How does a small protein grip a surface where greasy side chains lie among positive charges? This site on an HxlR family transcriptional regulator from Gammaproteobacteria combines helices carrying arginine and lysine, strands bearing valine and tyrosine, and a proline-rich loop. Structures and outcomes here are all computed, so each verdict reflects a predicted interface rather than a measured affinity.

Target sequence: MANSKARRAENNLEKESSRAECGDMQSCPVTTAIDVIGGKWKVIILYQLRGKTLRFGELKRSIPRITQKMLTHQLRELEADKLITRHVYAEVPPKVEYTSTDLAERLNPALDLLCEWGSEYQKAHQD

Starting minibinder, 79 residues: MTFEEFEDALDRMMDRTIERASDAELERLKSDAAFERLLRRFLRRIGIPATKDEIDDIFFLTWLSFDRKIDAELARRRA

Structure prediction before any mutation:
């Protein structure tokens, strides 16, 4: 009984501390998330890879305005941040596939909320 | 042909292309279309048919190295 109360109180303090730091601090966790997935392309790429394994060309076709060079850069950065895994099959010609990591999949609920907000924004600004 | 032999042949083709090209040709080779045409010509020359997806995978695997080699060569020519 007492241990459960202490653990709940401790968890609440940790949550409150994180919110206070996020609002006032350069190392705010929201700022970290923006630094990692910021920009147009990374969120879109992660959205396409949800529950999928895709080839480079499949990703490119799903994001029609991205250039091959830009997609290459974005995938390299996502791999370095451990949000995707690259698989190179040593055949001739070679085959390359991408999957999202567990870390990236934990982001999916936030991406869903961003998508919902974006849809509401579009409706409010229909032309 | 093994994957290692393919990589070696591709590397040699890229090196020879950079060595022979003018500065203007090197700048043009930085475009997606020009590099893809170079890869397609290479594959035809060595007799290996490839789908669009296979060519795109080769593009992904090689473009960063190729781009950096071009920049290094241009810098060397201007030193």
């Amino acid at each position: 009984m007492a241990n459960s109360k202490a653990r709940r109180a401790e968890n609440n303090l940790e949550k409150e501390s994180s919110r206070a730091e996020c609002g006032d601090m350069q190392s705010c966790p929201v700022t970290t998330a923006i630094d990692v997935i910021g920009g147009k392309w990374k969120v879109i790429i992660l959205y396409q890879l949800r529950g999928k394994t895709l080839r480079f060309g499949e990703l490119k076709r799903s994001i029609p305005r991205i250039t091959q060079k830009m997609l290459t850069h974005q995938l390299r950065e996502l791999e370095a941040d451990k949000l995707i895994t690259r698989h190179v099959y040593a055949e001739v010609p070679p085959k390359v596939e991408y999957t999202s990591t567990d870390l990236a999949e934990r982001l999916n609920p936030a991406l869903d909320l961003l998508c919902e907000w974006g849809s509401e924004y579009q409706k409010a600004h229909q032309d | 042909m093994t994957f290692e032999e393919f990589e070696d042949a591709l590397d040699r083709m890229m090196d020879r292309t950079i060595e022979r090209a003018s500065d203007a040709e090197l700048e043009r080779l930085k475009s997606d279309a020009a590099f893809e045409r170079l890869l397609r010509r290479f594959l035809r020359r060595i007799g290996i048919p490839a789908t669009k997806d296979e060519i795109d995978d080769i593009f992904f695997l090689t473009w960063l190295s190729f781009d950096r080699k071009i920049d290094a060569e241009l810098a060397r020519r201007r030193a």

Each mutant carries swaps in the binder and is compared with the template, the best design so far.

## Position 58

Does swapping isoleucine 58 to leucine, in helix 4 against target Pro94, make the binder less effective? No, it is predicted to be about equally effective, and the template stays. Leucine meets the same proline, which apparently accepts either shape.

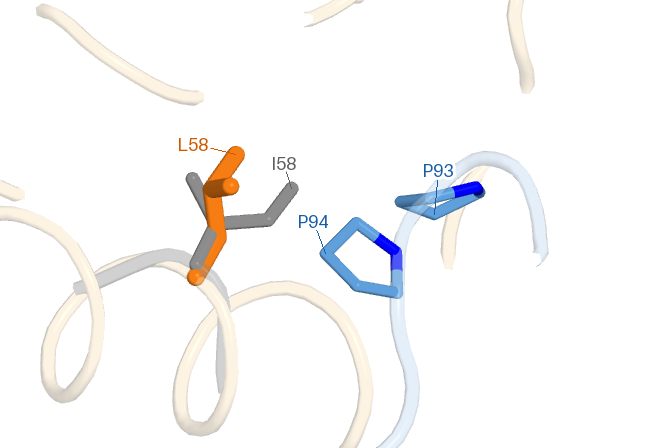
Isoleucine 58 to leucine near target Pro93 and Pro94, with the old side chain gray, the new one orange and target residues blue. Only one of the repeated predictions is pictured each time, with dashes for its possible hydrogen bonds; a bond that most other predictions lack is treated as absent in the text.

## Position 36

What is the impact of glutamate 36 to alanine, where helix 3 grazes target Gln68? Predicted binding strength is essentially unaffected. Alanine makes no lasting contact, suggesting that the glutamate contributes little.

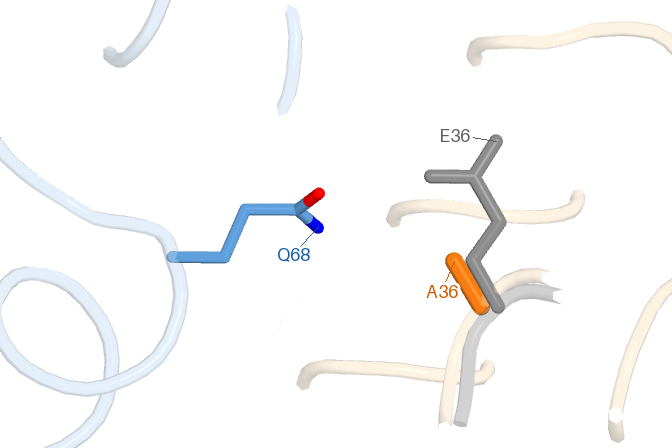
Glutamate 36 to alanine beside target Gln68.

## Positions 6, 53 and 60

Would ordering phenylalanine 6 to isoleucine, aspartate 53 to threonine and phenylalanine 60 to leucine give me a better binder? Binder Phe6 rests on target Val92 and Pro94, while Asp53 touches target Arg55 and pairs with Arg61. Binder Phe60 sits in a pocket of target Phe56, Thr72, Leu75, Arg86, Val96 and Tyr98.

No, the prediction is a far worse binder. Ile6 loses target Pro94, Thr53 trades the salt bridge for a hydrogen bond, and Leu60 misses target Leu75 and Arg86. These losses may add up, but no swap can be blamed alone.

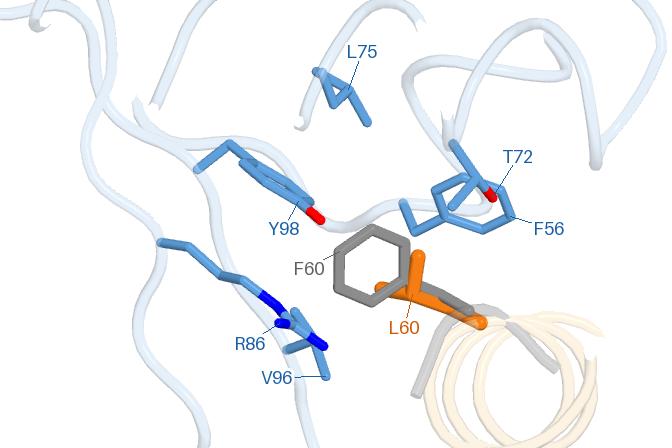
Phenylalanine 60 to leucine among target Phe56, Thr72, Leu75, Arg86, Val96 and Tyr98.

## Position 57

Does aspartate 57 to serine render the binder less effective? This helix 4 aspartate forms a salt bridge with target Arg55, lies against Lys95 and Val96, and hydrogen bonds to the Val96 backbone.

Yes, it is predicted to be less effective. Serine merely touches target Val96, probably because a short, neutral side chain cannot replace the carboxylate's charge and reach.

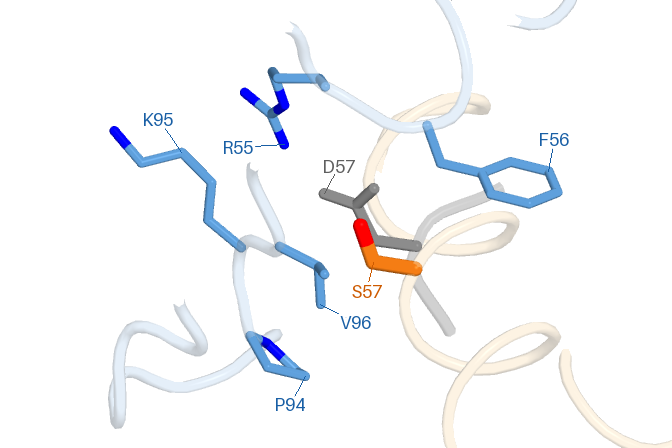
Aspartate 57 to serine near target Arg55, Lys95 and Val96.

## Positions 30, 60 and 61

How do lysine 30 to glutamate, phenylalanine 60 to histidine and leucine 61 to phenylalanine affect binding? Binder Lys30 makes a backbone hydrogen bond to target Lys69, Phe60 fills the pocket, and Leu61 nestles against target Val88, Pro94 and Val96.

Modelled binding strength decreases. Glu30 keeps the backbone bond, and His60 hydrogen bonds to target Thr72 and Tyr98. However, Phe61 touches only target Val88, and binder Asp57 loses its bond to the target backbone. The ring at 61 may fit poorly, though its effect is not isolated.

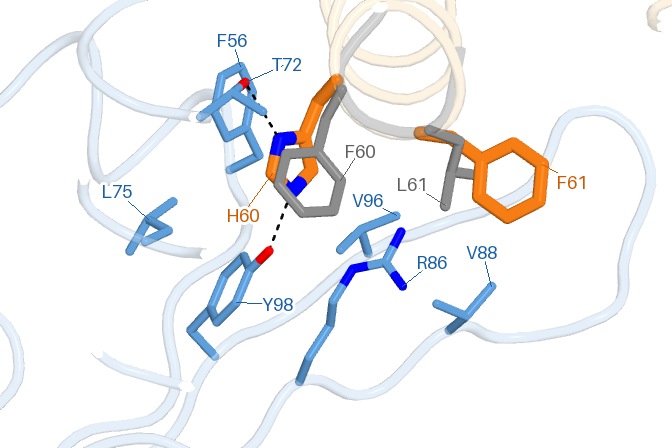
Phenylalanine 60 to histidine and leucine 61 to phenylalanine near target Thr72, Val88, Val96 and Tyr98.

## Positions 36, 54 and 60

Would glutamate 36 to threonine, glutamate 54 to proline and phenylalanine 60 to tryptophan improve on the template? The old residues respectively graze target Gln68, touch target Pro93 and occupy the pocket.

No, the expected result is a worse binder. Thr36 and Pro54 keep those contacts. Trp60 reaches target Arg76 and hydrogen bonds to Tyr98 but leaves Leu75, while binder Lys52 comes near the like charge of target Arg61. Crowding, repulsion or a proline in helix 4 could each contribute.

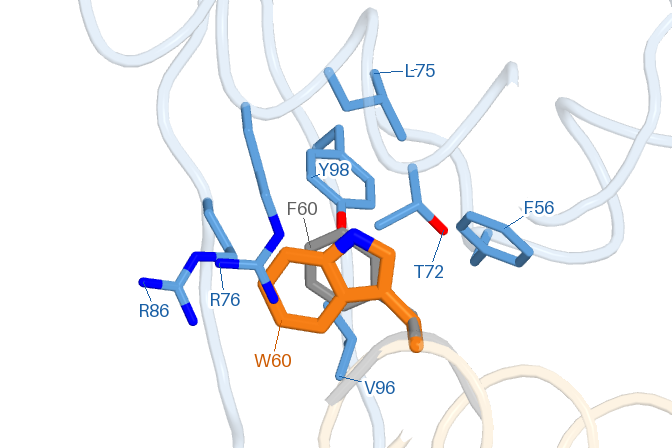
Phenylalanine 60 to tryptophan near target Thr72, Leu75, Arg76 and Tyr98.

## Position 53

Does aspartate 53 to glutamate, at the salt bridge with target Arg61, weaken the binder? No, computed binding is about the same. The bridge survives, but the longer side chain also approaches negatively charged target Glu58, so extra reach seems to offer nothing.

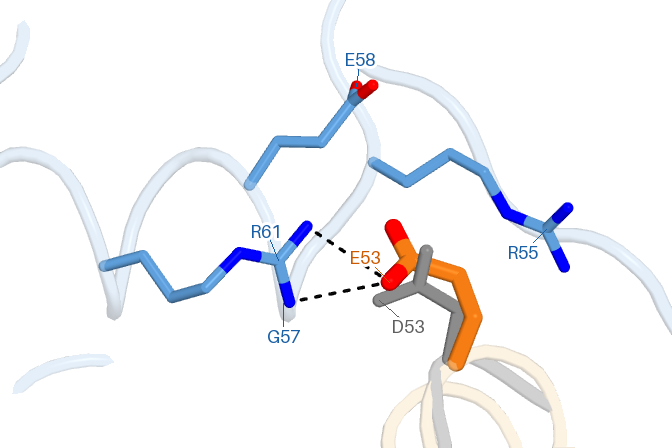
Aspartate 53 to glutamate near target Arg55, Glu58 and Arg61.

## Position 2

What does threonine 2 to methionine do, at a loop position that just brushes target Val92? Predicted binding strength hardly moves. Methionine also only brushes that valine, so its greasy side chain probably goes unused.

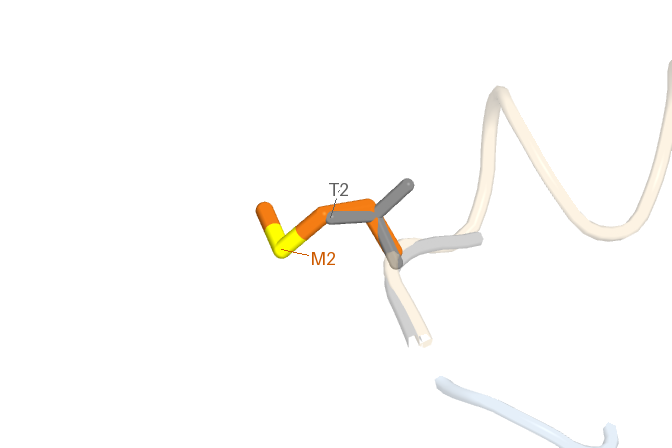
Threonine 2 to methionine, with no target residue close enough to draw.

## Position 60

Would phenylalanine 60 to isoleucine, which removes the ring from the pocket beside target Phe56 and Tyr98, give me a better binder? No, a roughly equivalent one is predicted. Ile60 leans only on target Phe56 and Thr72 and adds a backbone hydrogen bond to target Arg76. The ring appears dispensable despite its broad contact.

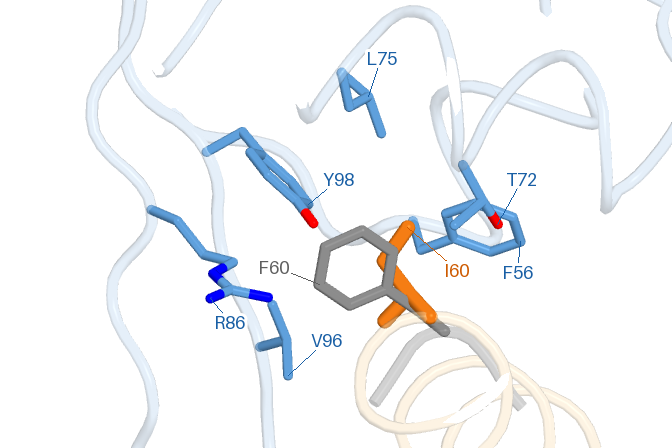
Phenylalanine 60 to isoleucine among target Phe56, Thr72, Val96 and Tyr98.

## Positions 63, 64 and 67

Do tryptophan 63 to alanine, leucine 64 to isoleucine and aspartate 67 to glutamate make the binder less effective? Along helix 4, Trp63 covers target Lys69, Thr72 and His73, Leu64 meets target Thr72 and Arg76, and Asp67 has no stable partner.

No, it is predicted to be more effective, and this mutant becomes the template. Ala63 gives up the tryptophan's contacts, Ile64 adds target His73, and Glu67 forms a salt bridge with target Lys69. Removing the bulky ring may open the way for both neighbours, but the credit belongs to the swaps together.

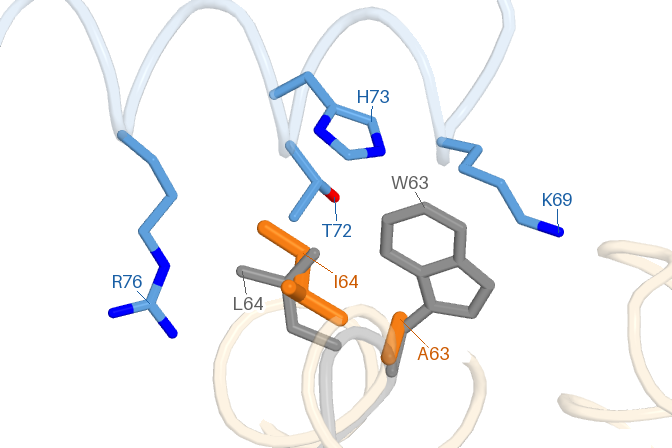
Leucine 64 to isoleucine and tryptophan 63 to alanine facing target Lys69, Thr72, His73 and Arg76.

## Positions 37, 45 and 72

What is the effect of arginine 37 to alanine, arginine 45 to glutamate and alanine 72 to arginine, all at helical positions without stable target contacts? Computed binding strength is about unchanged. The new residues also find no partner, which likely explains why their charges matter little.

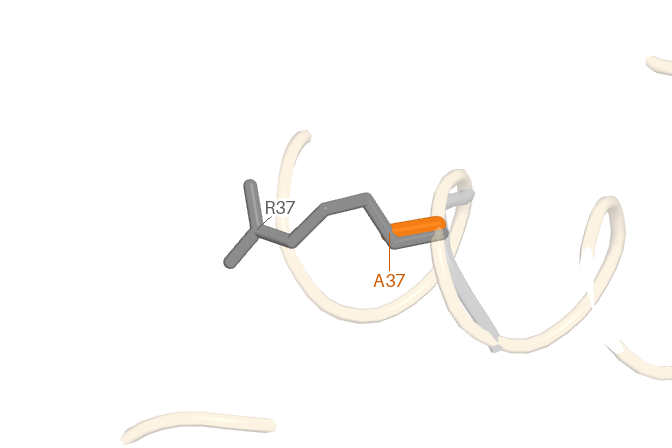
Arginine 37 to alanine, with no target residue near enough to show.

## Position 60 again

Would ordering phenylalanine 60 to aspartate give me a better binder than I have now? In this template the ring fills its usual pocket and also touches target Arg76, with a backbone hydrogen bond to that arginine.

Yes, a better binder is predicted, and it becomes the template. Asp60 keeps the backbone bond and the contact with target Phe56, hydrogen bonds to target Thr72 and Tyr98, and forms a salt bridge with Arg76. Pairing with the pocket's polar groups seems worth more than filling it. Histidine reaches the same hydroxyls in a poorer mutant, so charge may be the difference, although other swaps cloud that comparison.

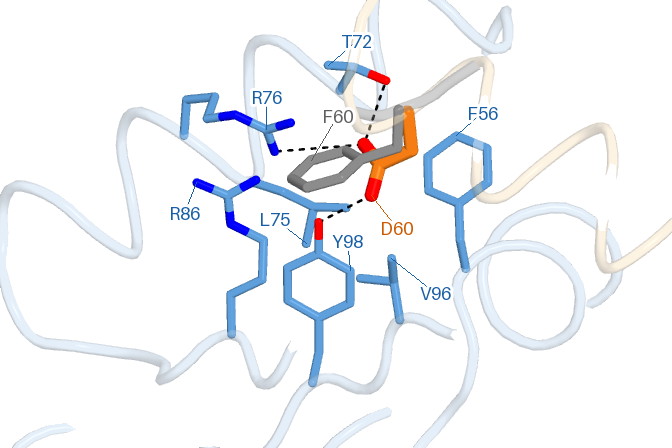
Phenylalanine 60 to aspartate near target Phe56, Thr72, Arg76 and Tyr98.

## Position 3

Does phenylalanine 3 to leucine, where helix 1 rests on target Ala90 and Pro94, weaken the binder? No, modelled binding is similar, and the template stays. Leucine keeps both contacts, so a smaller hydrophobic side chain seems sufficient.

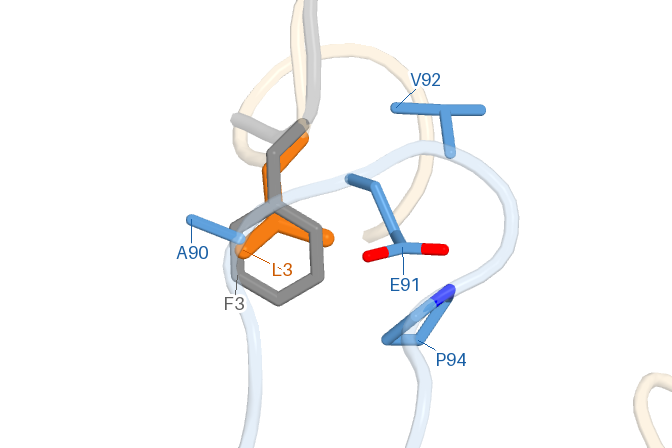
Phenylalanine 3 to leucine beside target Ala90, Val92 and Pro94.

## Positions 3, 49 and 50

How does binding respond to phenylalanine 3 to leucine with proline 49 to asparagine and alanine 50 to aspartate? Binder Phe3 lies on target Ala90 and Pro94, and the other two, in a loop, skim target Pro93.

Predicted strength stays about level. Leu3 adds target Val92, while Asn49 and Asp50 lose those glancing contacts, which presumably count for little.

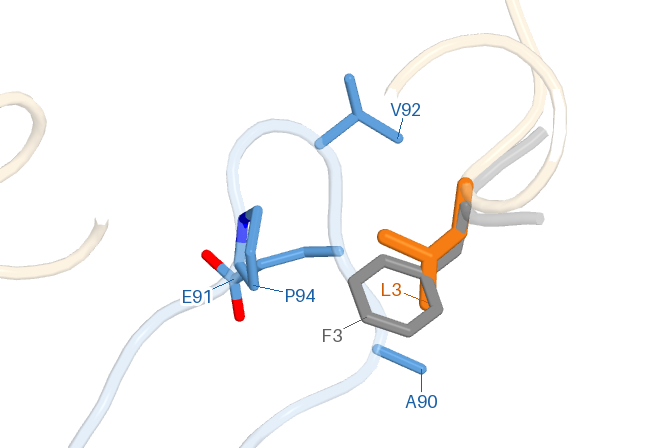
Phenylalanine 3 to leucine near target Ala90, Glu91, Val92 and Pro94.

## Positions 46, 49 and 54

Would isoleucine 46 to leucine, proline 49 to alanine and glutamate 54 to aspartate yield a better binder? Binder Ile46 has no lasting target contact, Pro49 skims target Pro93, and Glu54 rests against that proline.

No, a comparable binder is expected. Leu46 and Ala49 behave like their predecessors. Asp54 gains a salt bridge with target Arg55, but binder Asp53 and Asp57 pack less closely against that arginine, so the changes may cancel.

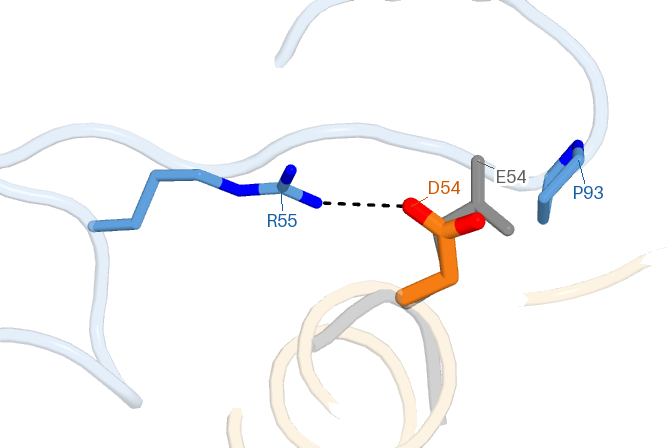
Glutamate 54 to aspartate near target Arg55 and Pro93.

## Position 3 again

Does phenylalanine 3 to arginine, replacing the ring on target Ala90 and Pro94, render the binder less effective? No, it is computed to be about as effective. Arg3 lies along target Val92 and Pro94 and hydrogen bonds to the backbone of target Tyr89. Its hydrocarbon stem probably stands in for the ring.

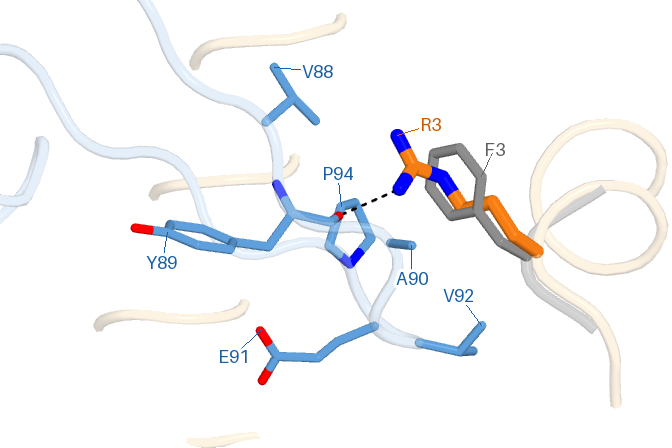
Phenylalanine 3 to arginine near target Tyr89, Ala90, Val92 and Pro94.

## Positions 57, 59 and 64

What is the impact of aspartate 57 to tyrosine, phenylalanine 59 to histidine and isoleucine 64 to leucine? Binder Asp57 bonds to target Arg55 and the Val96 backbone, Phe59 touches target Gln68 and Lys69, and Ile64 meets target Thr72, His73 and Arg76.

Predicted binding strength falls sharply. Tyr57 makes broad contact but loses both polar bonds, His59 loses target Lys69, and Leu64 keeps the same partners. Given the earlier serine result, the missing carboxylate is the leading suspect, though this mutant does not isolate it.

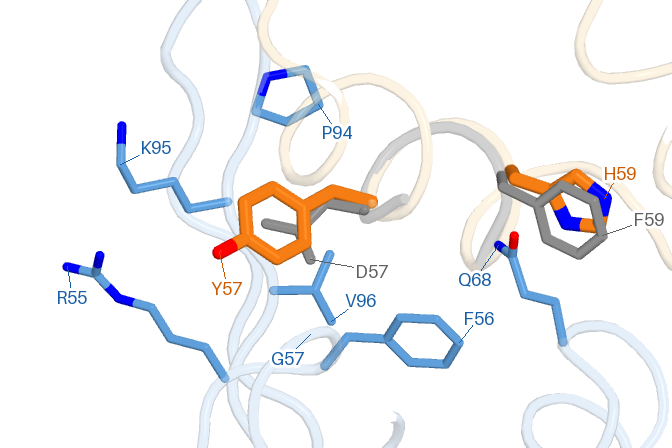
Aspartate 57 to tyrosine and phenylalanine 59 to histidine near target Arg55, Phe56, Gln68 and Val96.

## What does this target want?

The best design is the Asp60 mutant, which also carries Ala63, Ile64 and Glu67. Its interface is confidently modelled, and it is predicted to bind far better than the start.

Final sequence: MTFEEFEDALDRMMDRTIERASDAELERLKSDAAFERLLRRFLRRIGIPATKDEIDDIFDLTAISFERKIDAELARRRA

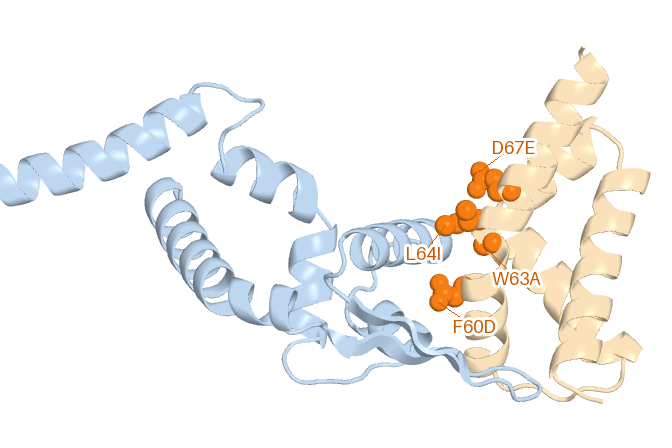
The final complex, with the target pale blue, the binder pale orange and side chains that differ from the start as orange spheres.

The predictions favor an acidic helix 4, with binder Asp53, Asp57, Asp60 and Glu67 facing target Arg61, Arg55, Arg76 and Lys69 respectively. The evidence is clearest for the aspartates at 57 and 60, each of which combines a salt bridge with hydrogen bonding.

Between these charges, the favored design uses medium-sized hydrophobic residues: isoleucine or leucine at 58 against the target's loop, Leu61 against its strands, and Ile64, beside a small Ala63, against its helix. Binder Phe3 and Phe6 also cover the loop, and position 3 tolerates leucine or arginine.

Swaps at the fringe bring no clear predicted gain. The predictions argue against removing the carboxylate at 57 and, less certainly because those swaps come with others, against adding bulk at 60 or 61.